# A minibinder against a Roseobacteraceae exonuclease

The binder covers an exposed strand edge on an exonuclease from Roseobacteraceae, together with the helices and loops on either side. The last strand of this 63-residue minibinder pairs with that edge, the loop before it meets one helical patch, and its first two helices lie against another.

Target sequence: MFDAPVFIDFEASSLSDDSWPIEVGMSWTDGKRVITHSSLIRPRHDWSSTEWDEGSAKIHNIPKRDLIAAPEADLVARWLEDLVDGRPLVSDALSFDERWLRLLVGPQDWCRVHSMDVALEWAFAQNGRINPGKLGLAYKVIRSQHTQHRAGPDAAGHAYAWRKVMKSKQKDGS

Starting binder sequence: MKEMVTLRLFINGELVYIKKVEKKEFDKEPAKILLDHPKDADAKGILAMFGKGYFAYVEIDDD

Folding the sequences together gives this model.
Amino acid sequence: MFDAPVFIDFEASSLSDDSWPIEVGMSWTDGKRVITHSSLIRPRHDWSSTEWDEGSAKIHNIPKRDLIAAPEADLVARWLEDLVDGRPLVSDALSFDERWLRLLVGPQDWCRVHSMDVALEWAFAQNGRINPGKLGLAYKVIRSQHTQHRAGPDAAGHAYAWRKVMKSKQKDGS
Amino acid sequence: MKEMVTLRLFINGELVYIKKVEKKEFDKEPAKILLDHPKDADAKGILAMFGKGYFAYVEIDDD
Repeated sequence: MFDAPVFIDFEASSLSDDSWPIEVGMSWTDGKRVITHSSLIRPRHDWSSTEWDEGSAKIHNIPKRDLIAAPEADLVARWLEDLVDGRPLVSDALSFDERWLRLLVGPQDWCRVHSMDVALEWAFAQNGRINPGKLGLAYKVIRSQHTQHRAGPDAAGHAYAWRKVMKSKQKDGS
Repeated sequence: MKEMVTLRLFINGELVYIKKVEKKEFDKEPAKILLDHPKDADAKGILAMFGKGYFAYVEIDDD
């Protein structure tokens, strides 16, 4: 199920229930490479312009003015669907990222986002059982990544850490 | 012998930035290194391009 996960990350206008996405990043592994795509998102007209939190802005450092020239939300949505290509989406902030994704693209089957925990449990299951020692070490590698609060770099960090964990698992499979 | 990682950033299909870093250092802070920019950031920096990137594409390649 998670043989080819796509790691997704968003930056948003705020963390409120009324927040909207301003940047999306997607990353996955392709052999020796980690591939990352990202884009700013021009807000839809019905996304509240007053839902801009200055505290969040100090974290992601994306000026609101840079969104005016960004690609239209519908164009970004179609681009994301093509990139995902039916692969499972994984996020470290499931409830936020899934909501922002659905706000961007609408309720589509491919928009189901899975937690990092679920993906790791799947990867380390053996005969329906999980080795808690190895899963714990894998989780530690993933959690040690220092986020930069920009969608592209942060998604890439997750994909890179995942590749590291999967490479370690293969060595131990002897 | 030092293992290296090559970072390539593409904007609108054009390679606009390439950097080689030691794998040992990249493994410590991959997101930070991807966010860092060259000293000439106004023309070709990853931070500037990710910050104003439209459909940005980055390859991280183990050499």

Each candidate makes one or more swaps in the baseline, the best binder up to that point, and is compared with it. All structures and outcomes here are computed from predicted models of the interface, and none is measured.

## 1. Y to K at position 57

Binder Y57, on the pairing strand, rests against target I35 and H37. The lysine candidate scores above the starting design and becomes the baseline. K57 touches the same residues, so the contacts do not explain the gain, though a slimmer polar side chain may suit this site better than a ring.

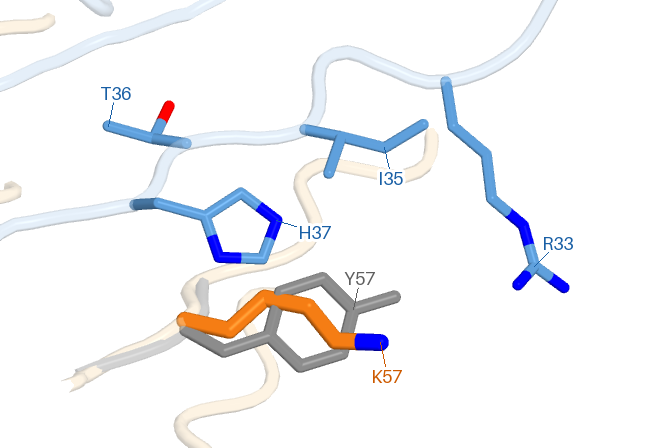
Y to K at position 57, with the old side chain in gray, the new one in orange, and target R33, I35, T36 and H37 in blue. These views use one predicted model apiece and draw its polar contacts as dashes; the discussion ignores those that don't recur across predictions.

## 2. G to Y at position 51

Binder G51 sits in a loop and only grazes target L40 and R150. Tyrosine is predicted to be very harmful and is not kept. Y51 lies against target R150 and makes a backbone hydrogen bond to it, but binder F50 loses target S38, and binder K23 loses its hydrogen bond to target Y160. Fitting the ring probably shifts the binder.

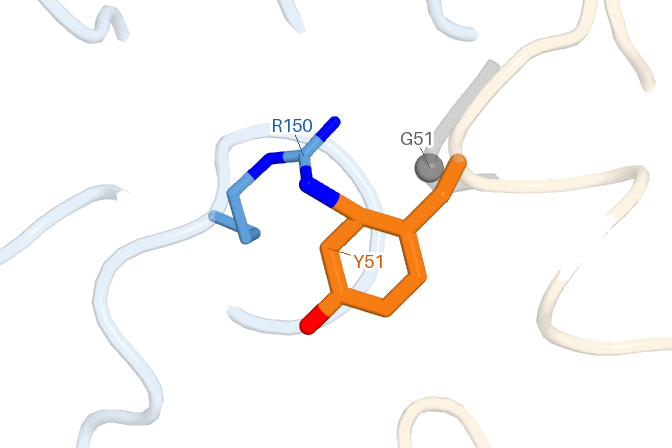
G to Y at position 51, beside target R150.

## 3. F to V at position 55

The binder's loop residue F55 nestles among target P71, L75, V76 and W79. This swap is expected to reduce affinity sharply, so F55 stays. Of that group, valine reaches only W79, and it is probably too short to fill the hydrophobic pocket.

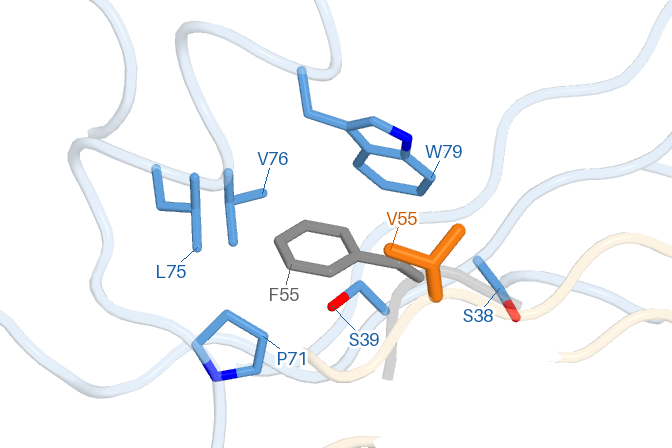
F to V at position 55, with target S38, S39, P71, L75, V76 and W79.

## 4. P to L at position 30

P30, at the start of the binder's second helix, touches target Y160. The candidate scores below the baseline and is set aside. L30 meets target P153 instead, and binder K23 and D27 lose their hydrogen bonds to target Y160. Proline may help seat the helices, a role that new contacts from binder F26 and F55 apparently cannot replace.

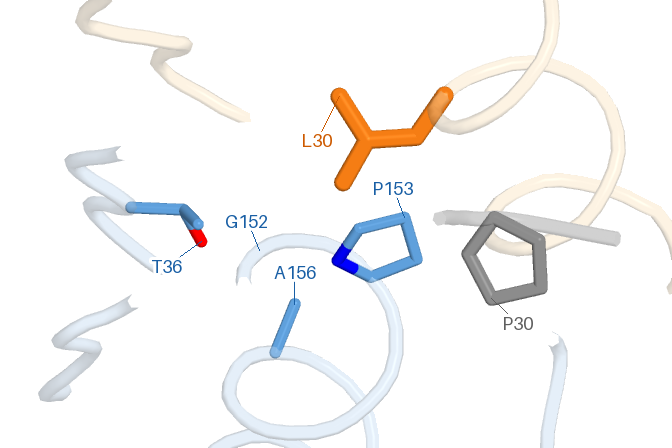
P to L at position 30, with the old binder laid onto the new pose near target T36, G152, P153 and A156.

## 5. F to E at position 26, D to G at position 27, E to H at position 59

In the binder's first helix, F26 and D27 contact target Y160, with D27 making a hydrogen bond. Binder E59 forms a salt bridge with target R33. Together the swaps are computed to be highly unfavorable, and none is kept. The binder can no longer be placed reliably, so its new contacts are unknown. Lost aromatic packing, a helix loosened by glycine or the missing charge pair could each contribute.

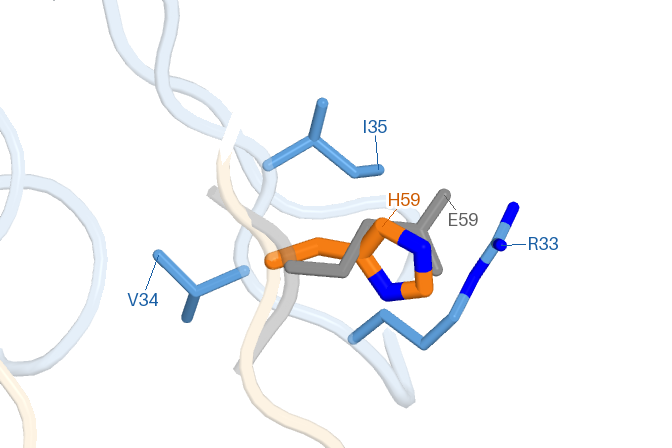
E to H at position 59, with target R33, V34 and I35.

## 6. E to Y at position 29

Binder E29 lies in a loop against target H146. With tyrosine the design scores far below the baseline, which stands. Y29 still touches H146, while binder F50 loses target S38. These small changes do not readily explain so large a drop, although the ring may be too bulky for the loop.

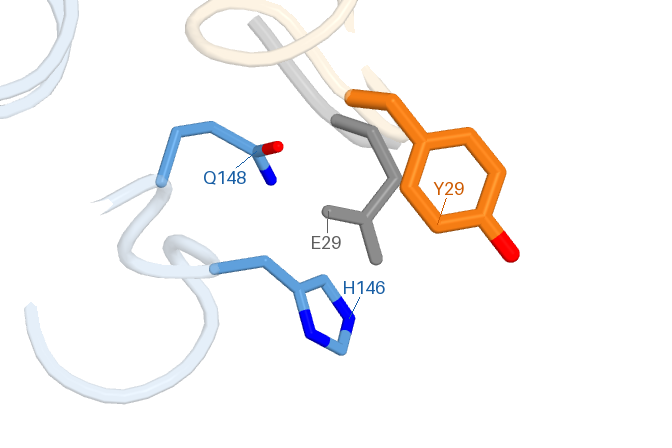
E to Y at position 29, near target H146 and Q148.

## 7. K to T at position 57

Binder K57 lies across target I35 and H37. Threonine is predicted to be harmless but no improvement, so lysine remains. T57 gives up I35 and gains a hydrogen bond to H37. The even trade suggests that this position does not need a positive charge.

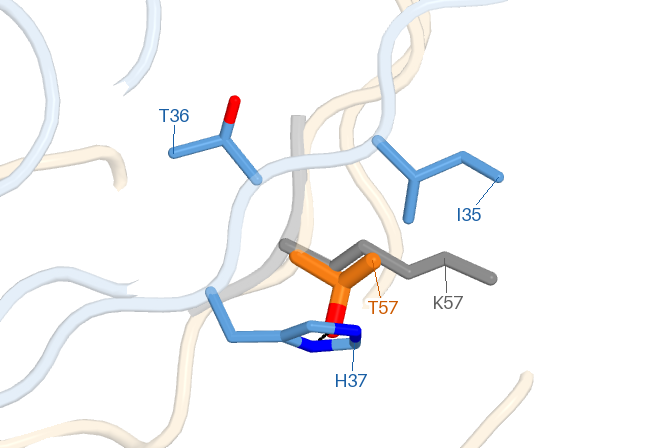
K to T at position 57, with target I35, T36 and H37.

## 8. D to E at position 61

Near the end of the binder's pairing strand, D61 forms a salt bridge with target R33. The swap is expected to enhance affinity and is carried forward. E61 touches both K32 and R33 of the target and moves its salt bridge to K32, while binder K57 loses target I35. The extra methylene probably gives the acid better reach across this basic patch.

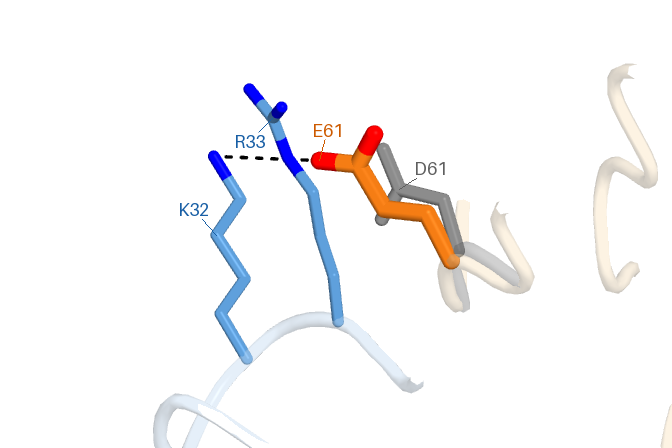
D to E at position 61, beside target K32 and R33.

## 9. G to N at position 53

The binder's loop residue G53 lightly brushes target S38, S39 and L40. This candidate scores about level with the baseline and is not adopted. N53 finds no lasting partner, and binder F50 loses target P153. The loop seems to have room for asparagine without gaining from it.

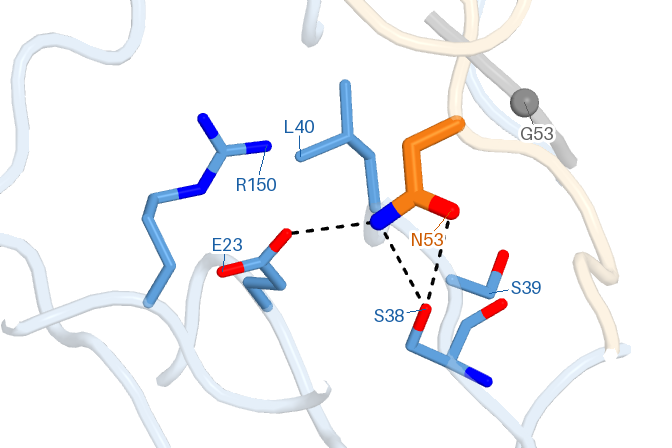
G to N at position 53, with target E23, S38, S39, L40 and R150.

## 10. L to T at position 34

L34, in the binder's second helix, leans on target P153. On its own, the swap is computed to be strongly unfavorable, and the baseline is unchanged. T34 still touches P153, but hydrogen bonds disappear from binder K23 to target Y160, from binder E29 to target H146, and between the backbones of binder F55 and target S38. In this setting, the shorter, branched side chain may alter how the binder sits.

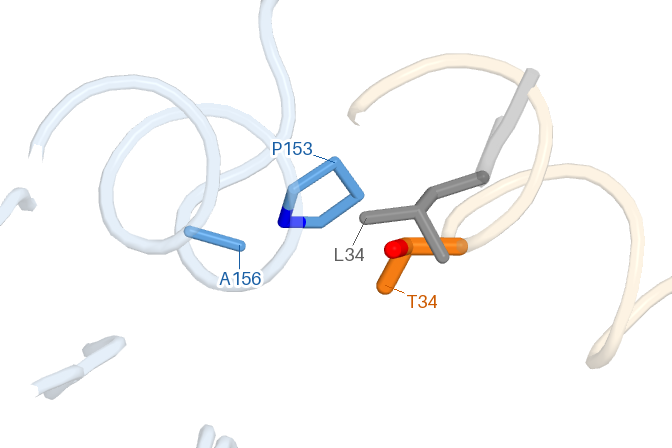
L to T at position 34, near target P153 and A156.

## 11. L to T at position 34, Y to Q at position 54, K to E at position 57

Binder L34 touches target P153, binder Y54 covers target A69, A70 and P71, and binder K57 meets target H37. The combination is predicted to be very harmful and is dropped. T34 keeps P153 and E57 touches I35 and H37, but Q54 leaves the tyrosine's patch and only skims target S38. Binder L35, F55 and I60 also lose contacts. Removing the ring may matter, but the swap at position 34 is costly enough alone to obscure the other two.

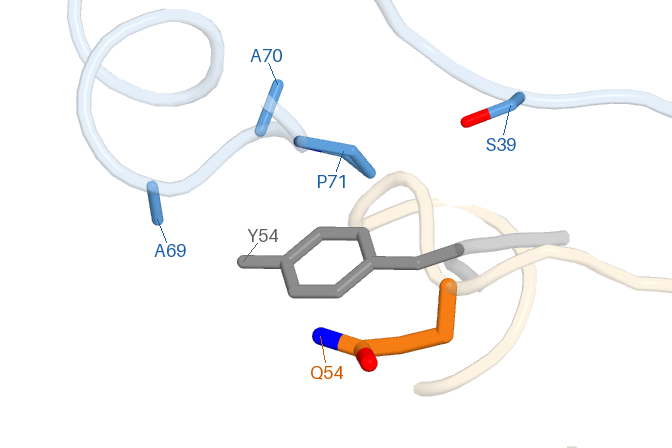
Y to Q at position 54, with target S39, A69, A70 and P71.

## 12. A to F at position 31, L to E at position 35, A to Q at position 56

On the binder's second helix, A31 touches target P153, and L35 spans target Q148, R150 and P153. Binder A56 pairs its backbone with target S38. The candidate scores below the baseline and is not kept. F31 reaches target Q148, A156, G157 and Y160, and Q56 preserves the pairing, but E35 has only a faint contact with Q148. Binder E29 and K32 also let go of target H146 and Q148, respectively. Losing the leucine's nonpolar surface may outweigh the new ring, though no swap is isolated.

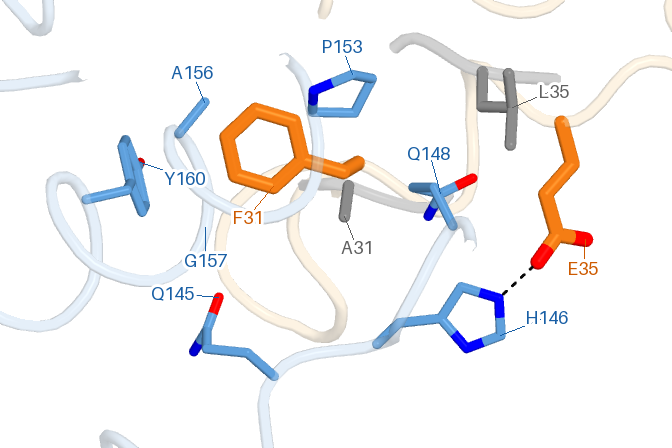
A to F at position 31 and L to E at position 35, with target Q145, H146, Q148, P153, A156, G157 and Y160.

## 13. F to M at position 26

Binder F26 sits against target Y160. Methionine is expected to leave affinity about the same, and F26 stays. M26 keeps that contact and binder P30 gains target G157, while binder K23 and F55 lose hydrogen bonds. A sizeable hydrophobic side chain seems sufficient here, even without a ring.

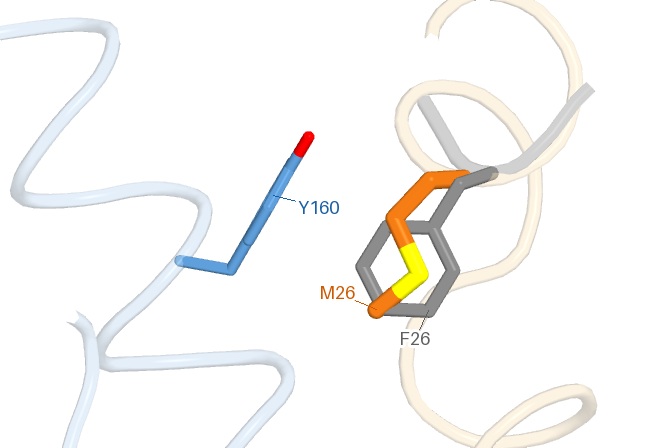
F to M at position 26, beside target Y160.

## 14. L to T at position 34, P to I at position 38, D to E at position 62

Binder L34 touches target P153, while P38, in the same binder helix, has no consistent target partner. Binder D62 forms a salt bridge with target R163. This candidate scores far above the baseline and replaces it, bringing all three swaps.

E62 forms salt bridges with target R163 and K167, hydrogen bonds to target Y160, and pairs its backbone with target K32. T34 stays on P153, and I38 makes no regular contact. Binder G53 gains a backbone hydrogen bond to target A69, and binder K57 regains target I35. Binder K23 loses its bond to Y160 but also leaves the like charge of R163. The longer acid is a plausible source of the gain, yet replacing proline could also reshape the helix and accommodate T34. The effects cannot be separated.

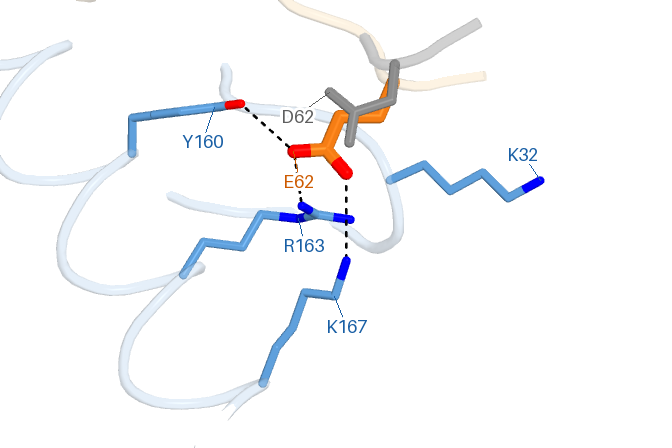
D to E at position 62, with target K32, Y160, R163 and K167.

## 15. E to N at position 29

Binder E29 touches target H146 and hydrogen bonds to it. The swap is computed to be neutral, so E29 remains. N29 holds the contact without the bond, suggesting that neither the bond nor the negative charge is essential.

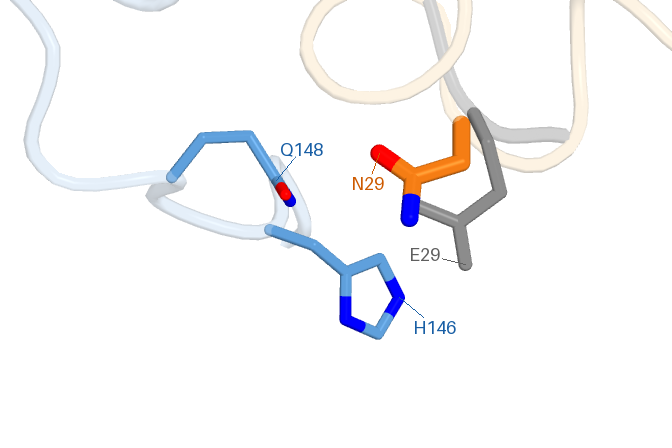
E to N at position 29, near target H146 and Q148.

## 16. F to W at position 26

Binder F26 still rests on target Y160. Tryptophan is predicted to be harmless, with no gain to carry forward. W26 reaches target V34 as well as Y160, but binder I60 loses its packing against both, and binder E62 loses its hydrogen bond to Y160. The larger ring appears to take over surface that is already covered.

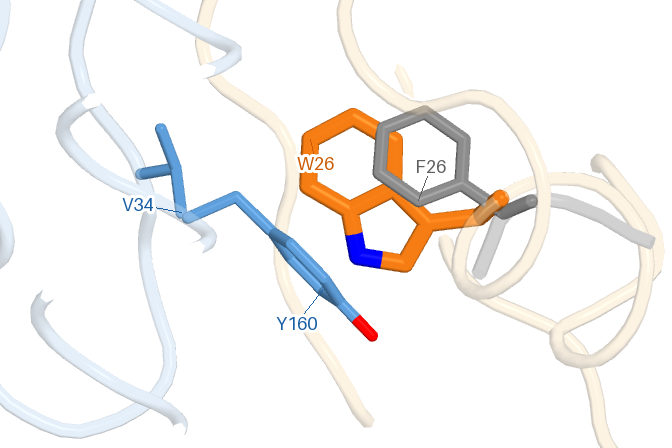
F to W at position 26, with target V34 and Y160.

## 17. G to N at position 53

In the current baseline, binder G53 makes a backbone hydrogen bond with target A69. Asparagine again scores about even, and glycine is retained. N53 exchanges that bond for contact with target P71, and the two may be of similar worth.

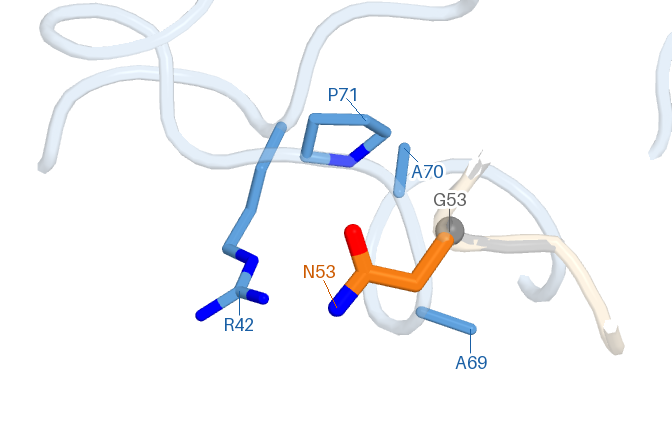
G to N at position 53, with target R42, A69, A70 and P71.

## 18. A to M at position 56

Binder A56 pairs with target S38 through the backbone. Little change in affinity is expected from methionine, and the baseline holds. M56 keeps the pairing, which probably depends little on the side chain. Binder I38 gains target P153 and binder E61 gains a salt bridge with target R33, perhaps offset by binder R8 approaching that same positive charge.

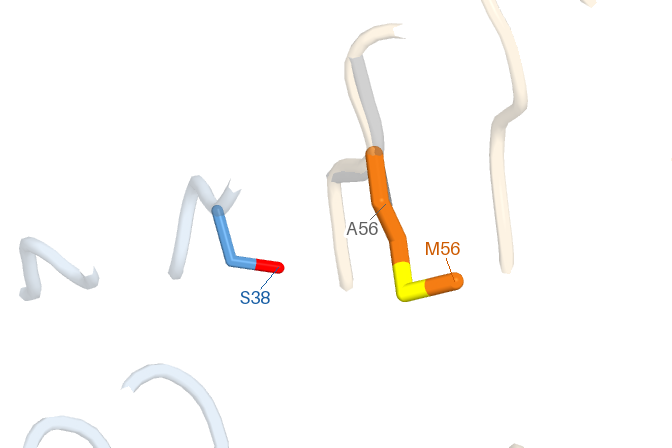
A to M at position 56, beside target S38.

## The best design and what the target favors

Candidate 14 is the best overall and scores far above the start. It carries L to T at position 34, P to I at position 38, Y to K at position 57, and D to E at positions 61 and 62.

Final binder sequence: MKEMVTLRLFINGELVYIKKVEKKEFDKEPAKITLDHIKDADAKGILAMFGKGYFAKVEIEED

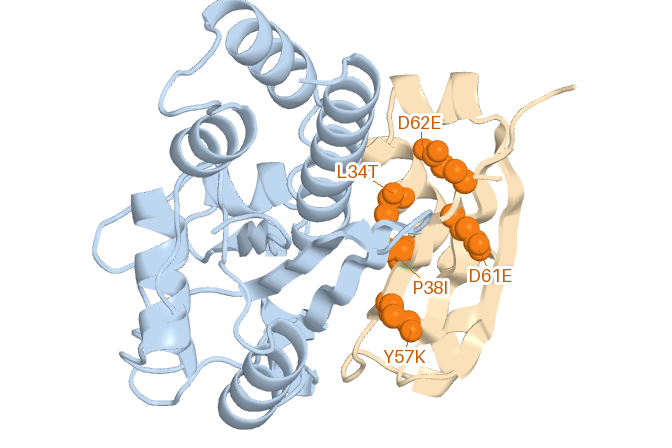
The whole final complex, with the target in pale blue, the binder in pale orange, and side chains that differ from the start as orange spheres.

The predictions favor a binder strand whose positions 56, 58, 60 and 62 pair with the backbone of target S38, T36, V34 and K32. Acids at binder positions 59, 61 and 62 suit the target's nearby lysines and arginines. Glutamate is preferred to aspartate at 61, and possibly at 62, where it is tested only in combination. At 57, lysine or threonine is favored over tyrosine.

Hydrophobic contacts flank this strand. The models favor a large side chain, phenylalanine, at binder position 55 for the pocket of target P71, L75, V76 and W79, and accept F, M or W at position 26 against target Y160. They prefer proline to leucine at binder position 30 and, less certainly, support keeping binder L35 and Y54. The binder tolerates asparagine at 29 and 53 and methionine at 56.

The predictions argue against shrinking binder F55, placing tyrosine at 29 or 51, or replacing F26, D27 and E59 together with E, G and H. Threonine at 34 is unfavorable alone and is supported only alongside binder I38 and E62. Throughout, a new contact is best weighed against what it displaces elsewhere in the interface.